The target is a UspA domain protein from Halorhodospira.

Target sequence: MSSIVVGMDGSTGAQRALNWAVNEAALRRCPVRAIYVIDRRYLDSDLGVLVAPAASELEAEARAILDRAVGAIGEVPEGVDLRKEVVHAERHGIVGTLLDQAGQDAELFVVGSRGHGGFAGLLLGSVSHQVLQHASCPVVVVPHGREG

Starting nanobody, numbered sequentially along the chain: QVQLQESGGGLVQAGGSLRLSCAASGGTFSILVMGWFRQAPGKEREFVAASLVFLPKTYYADSVRGRFTISRDNAKNTVYLEMNSLKPEDTAVYYCAALNLIFLDDGSDTWDDFWGQGTQVTVSS

Folding the sequences together gives this model.
């Protein structure tokens, strides 16, 4: 059974994408995979090492972000199988890793548009451009409102 | 693409105060953290202070804790370093730095550090 894949980064844009995806999954009767990508590459930076949690804490932080995002949905439609997943980025980066997780088999890959918050904003800025150029499955871009 | 511009350096007597500013501009920002490093003549560059962009979390070197305060104005994409109780040992070139996510032409992405040109702080005895 094909799933709807949603990239999570803790931002409001990712939250809107997740909220949309959960409602769409109810209509399609398919699971939702909310995926957080852990990226250790910033630890190669002089500034990055100063603010990064210990490697053993990265998994727990990722899980906490996913838990908060799912908790913020409010009402999850009955029967929707919502899965929280943590994966580790490879050398091609955060967005490329999400695209590999969706592959050709995903029902949809859902992303937020340019957002205004969240740690690192990893699914913002050029994310929709990158996804549309490289995705092998249908993509949905969930825009922010005119005010936010 | 991100450009960092420092200001506020100068000459001050021991015990005095200075406020440094660093404004980020150029393109779309995906900055995780901004901060300050310093380099005295003949010494290696050392960390001074850093602030996360999206959370009120700050970090300080032990040598400046209690005397320096980092803050930011996200509307202006600017970070500040308030330096009080300055000592001759604080004399250095102060560099602003930012950690930014860069999207590459081949569809990949990477983290990179961006640095300003530096501003001289001189503390006389």

All structures and binding effects here were predicted from modelled interfaces, not measured.

Introducing F29D and L55G into the nanobody improved predicted binding. Neither original side chain had a steady contact. Afterwards, D29 in CDR1 just grazed the target's S126, and G55 in CDR2 touched nothing consistently. Shedding two unused hydrophobic side chains may have helped, and both mutations were carried forward.

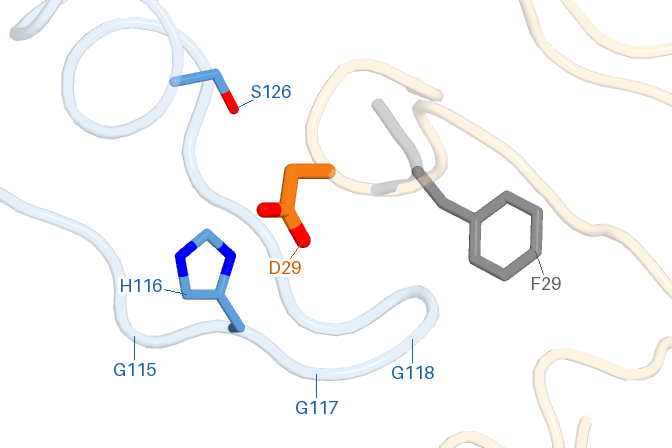
F29D near the target's G115 to G118 and S126, with the old side chain gray, the new one orange and target residues blue. In every panel, a dashed line is a polar contact in that particular model; only those that persist from model to model count as bonds in the text.

With D29P and L104V, the binder was expected to bind less well than the best design so far. P29 brushed the target's G121 and L122 instead of S126, while V104 in CDR3 kept the backbone hydrogen bond to target Q130. Proline may have constrained CDR1 awkwardly, but either mutation could have been responsible. Both were dropped.

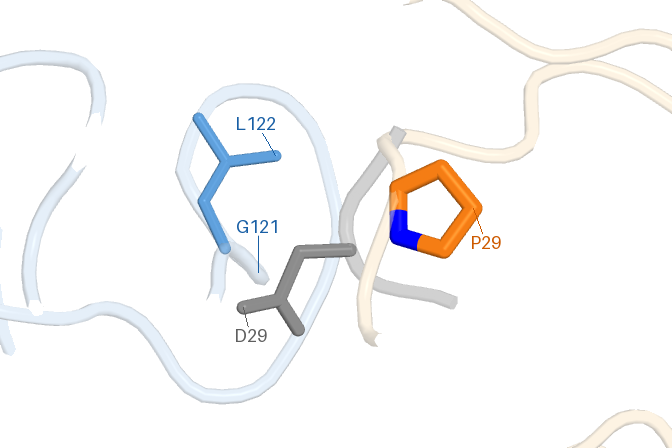
D29P beside target G121 and L122, with the old binder laid onto the new pose.

When T28V and G35S were applied, predicted binding stayed about level. V28 in CDR1 found a hydrophobic partner in the target's F119, and position 35 still only skimmed target L47. Small gains and losses elsewhere may have cancelled out, and neither mutation was kept.

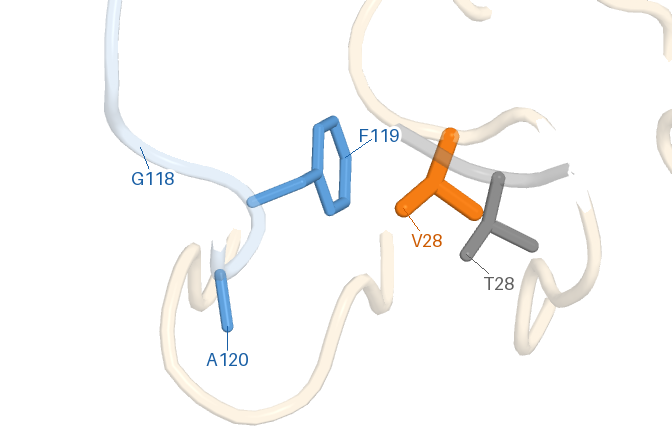
T28V with target G118, F119 and A120.

The variant carrying T28I, A97L and D109N had far lower predicted affinity and was discarded. It could not be placed on the target with confidence. In CDR3, D109 had formed a salt bridge with target R41 and hydrogen bonds to the backbone of I94 and V95, while A97 lay close to L47. Removing that charge or crowding that space could each have been costly.

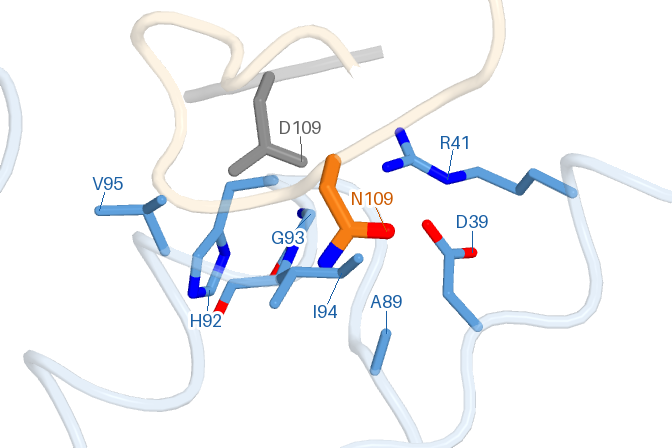
D109N among target D39, R41 and H92 to V95, with the variant laid onto the earlier design's pose.

Against the best design so far, S30H with D109Q came out far lower for predicted binding and was also dropped. H30 in CDR1 gained a hydrogen bond to target S126 and packed against L123. Q109 still bonded to the backbone of target I94 and V95, but lost the R41 salt bridge and the contacts with H92 and G93. Those backbone NH groups begin a helix, a site that generally suits a short, negative side chain better than a longer, neutral one.

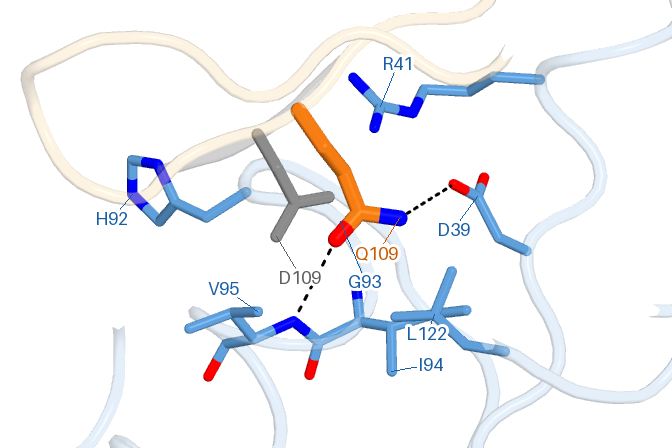
D109Q with target D39, R41 and H92 to V95.

Per the model, S30N, N100A and F103L probably enhanced recognition of the target, and all three were kept. N30 turned a glancing contact with target S126 into a hydrogen bond. In CDR3, position 100 had no steady partner before or after, and L103 rested on target S126 and Q130, giving up phenylalanine's contacts with V95 and V127. The smaller residue may have let the loop settle, since binder S108 and D109 gained hydrogen bonds to Q130 and the G96 backbone, respectively.

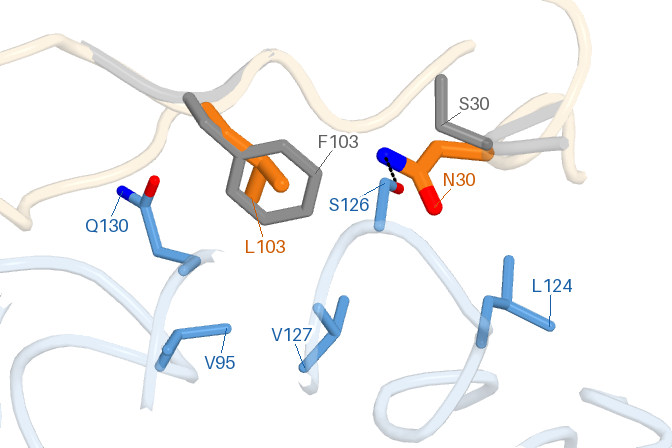
F103L and S30N with target V95, L124, S126, V127 and Q130.

Introducing D29L and L103N sharply impaired predicted binding, so neither stayed. L29 merely brushed target H116. N103 formed a hydrogen bond to target S126 but no longer packed against Q130, and the binder shifted, losing N30's bond to S126. The new polar contact apparently did not make up for what was lost.

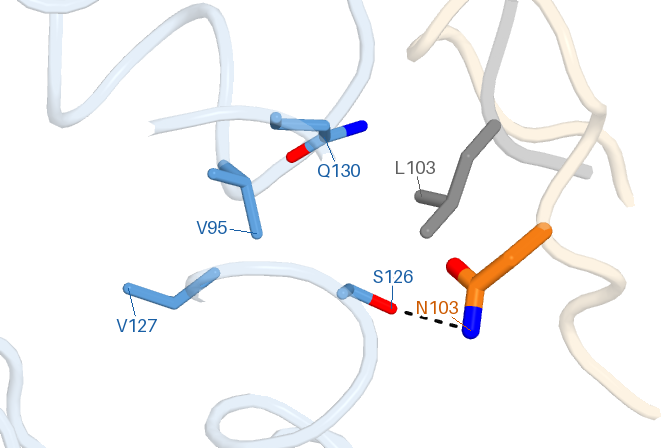
L103N with target V95, S126, V127 and Q130.

With A50F, L52K and L103T, the binder was expected to bind much worse. In CDR2, F50 pressed against target L47 and V51, and K52 traded packing on V51 for a salt bridge with E61. The pose moved, and T103 had no steady contact at all. Extra bulk and charge beside a hydrophobic patch may have displaced the binder, or threonine may have been too short. All three were set aside.

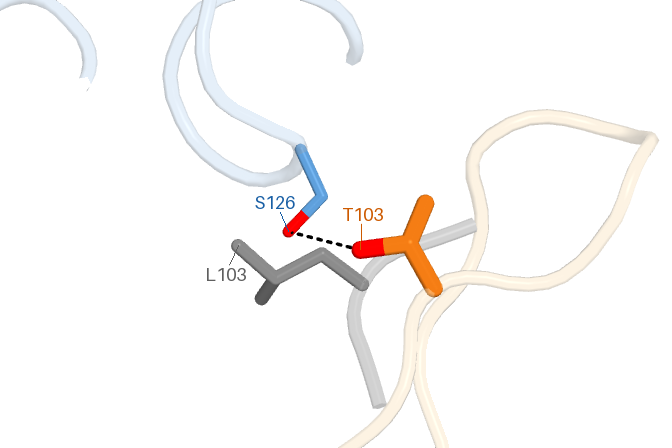
L103T near target S126, with the old binder laid onto the new pose.

When N30S, F54Y and L104G were applied, predicted binding went down, and none was retained. S30 lost the hydrogen bond to target S126, and Y54 in CDR2 lost phenylalanine's packing on H116 and G117. G104 kept its backbone bond to target Q130, yet binder residues 108 and 109 lost contacts with H92, perhaps because glycine loosened CDR3.

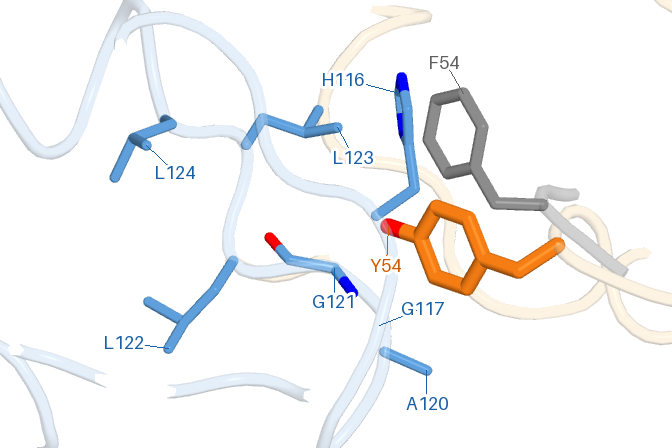
F54Y with target H116, G117 and A120 to L124.

The L32F and S108A variant had much the same predicted affinity as the best design so far and was not adopted. F32 in CDR1 gave up leucine's packing on target G118 and F119, suggesting that this contact mattered little. A108 preserved both the packing on target H92 and the backbone bond to Q130, neither of which needed serine's hydroxyl.

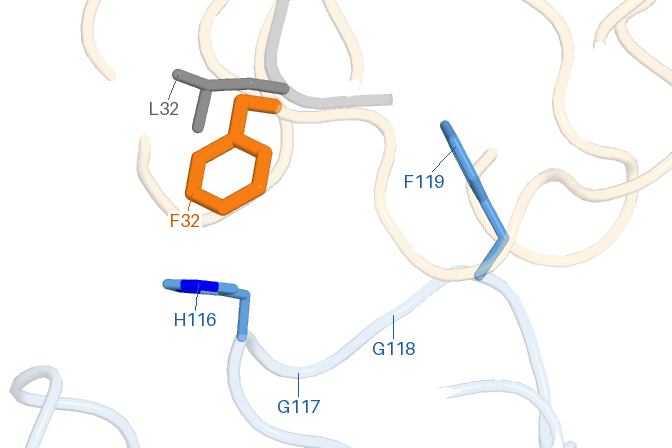
L32F with target H116 to F119.

Compared with the best design so far, Y59V, L99M and L103H placed lower for predicted binding and were dropped. M99 in CDR3 extended its reach from target S45 and L47 to Y42 and G48, and H103 added a hydrogen bond to S126 and packing on V127. V59 in CDR2 still touched target V51 but lacked tyrosine's hydrogen bond to its backbone. That loss may have contributed, as may the loss of binder S108's bond to Q130.

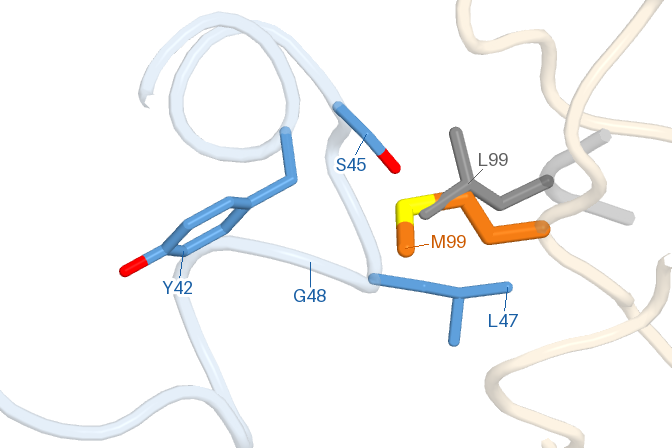
L99M with target Y42, S45, L47 and G48.

According to the model, L32F, L52P and F54D probably strengthened recognition, and they were carried forward. P52 maintained the hydrophobic contact with target V51. F32 and D54 lost their predecessors' packing on the target's H116 to F119 loop, and binder D109 lost its salt bridge with R41, so the contacts do not explain the gain. L32F had already appeared in a neutral variant, which points tentatively to the CDR2 pair, perhaps through proline stiffening the loop.

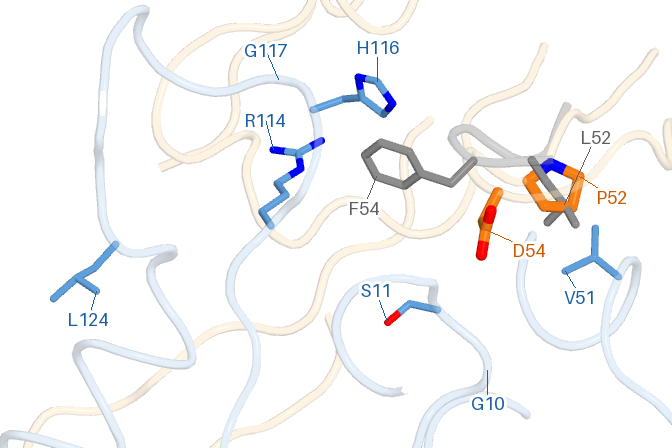
F54D and L52P with target V51, R114, H116 and G117.

Introducing V53T, I102V and S108R had little effect on predicted binding, and this combination was not kept. Positions 53 in CDR2 and 102 in CDR3 had no steady contacts before or after. R108 lay against target H92 as serine had, but without the backbone bond to Q130.

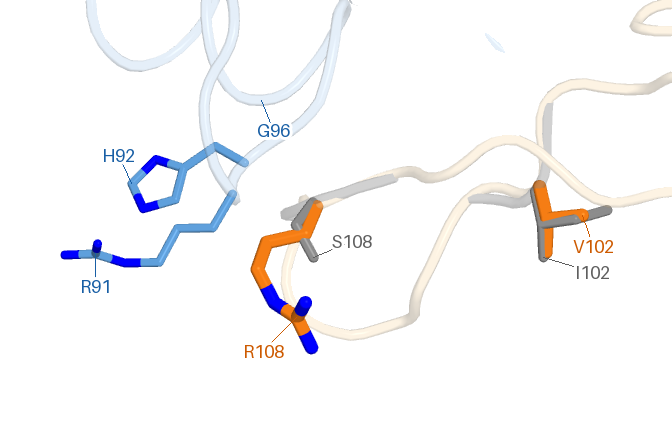
S108R and I102V with target R91, H92 and G96.

With F32H and S108R, the binder was expected to bind better, and both mutations were kept. Like F32, H32 had no steady partner, and R108 again retained only the H92 contact. Elsewhere, binder D54 gained packing on target H116, and binder L99 on Y42. Since S108R had just been part of a neutral variant, replacing an unused phenylalanine with a more polar ring may have been the useful step, though it was never tried alone.

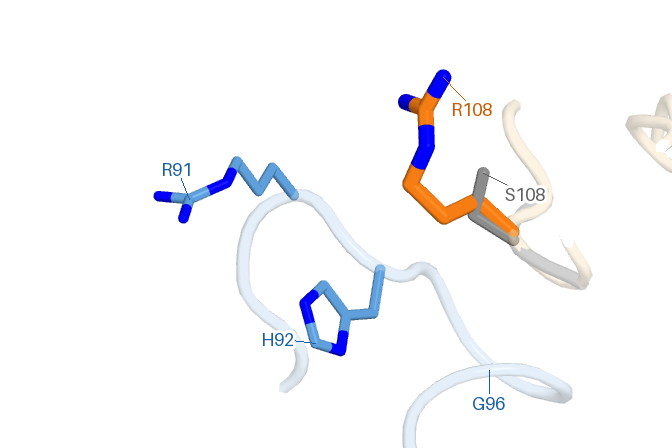
S108R with target R91, H92 and G96.

When G35S, V53R and L103I were applied, predicted binding fell steeply, and all were rejected. S35 still only skimmed target L47, as it had in an earlier neutral variant. R53 went from valine's faint touch on target G117 to sitting near R114, where the positive charges would repel. I103 lost leucine's contact with V127, perhaps because it branches closer to the backbone. Binder D109 regained its R41 salt bridge, but that did not rescue the variant.

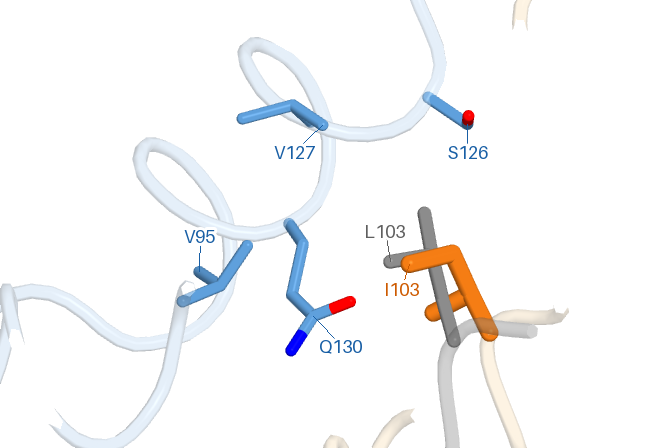
L103I with target V95, S126, V127 and Q130.

The best design overall carried F29D, S30N, L32H, L52P, F54D, L55G, N100A, F103L and S108R. It had a confidently modelled interface and was predicted to bind far better than the starting nanobody.

Final sequence: QVQLQESGGGLVQAGGSLRLSCAASGGTDNIHVMGWFRQAPGKEREFVAASPVDGPKTYYADSVRGRFTISRDNAKNTVYLEMNSLKPEDTAVYYCAALALILLDDGRDTWDDFWGQGTQVTVSS

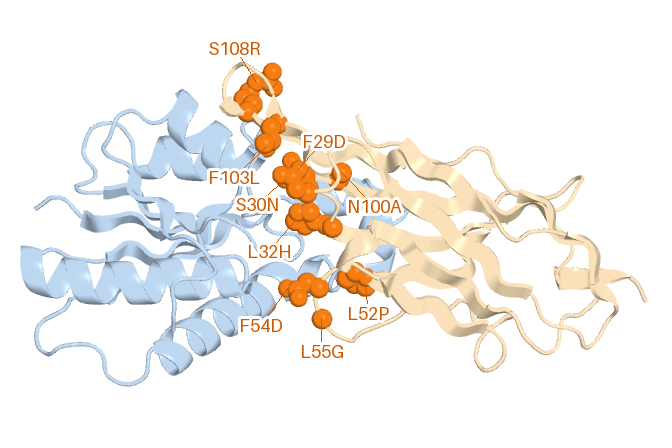
The final complex, with the target pale blue, the binder pale orange and side chains that differ from the start as orange spheres.

For this target, the predictions favor a CDR3 anchored by aspartate at binder position 109, bonding to the backbone of target I94, V95 and G96. Both variants with a neutral amide there fared badly, although the R41 salt bridge itself appeared dispensable. Leucine is favored at 103, against target S126, V127 and Q130: variants with asparagine, threonine, histidine or isoleucine all lost ground, always alongside other mutations. Small polar side chains at binder positions 29 and 30 suit target S126.

The target's L47, L50 and V51 call for hydrophobic cover, supplied by binder V33, F37, F47, P52, Y59, A97 and L99. Binder W111 and D113 add hydrogen bonds around target D39, S45 and D46, though neither was varied. The predictions lean against positive charge at binder position 53, bulk or charge at 50 and 52, and large hydrophobic side chains left without a partner. Added contacts did not reliably help, especially when the binder shifted and lost those it already had.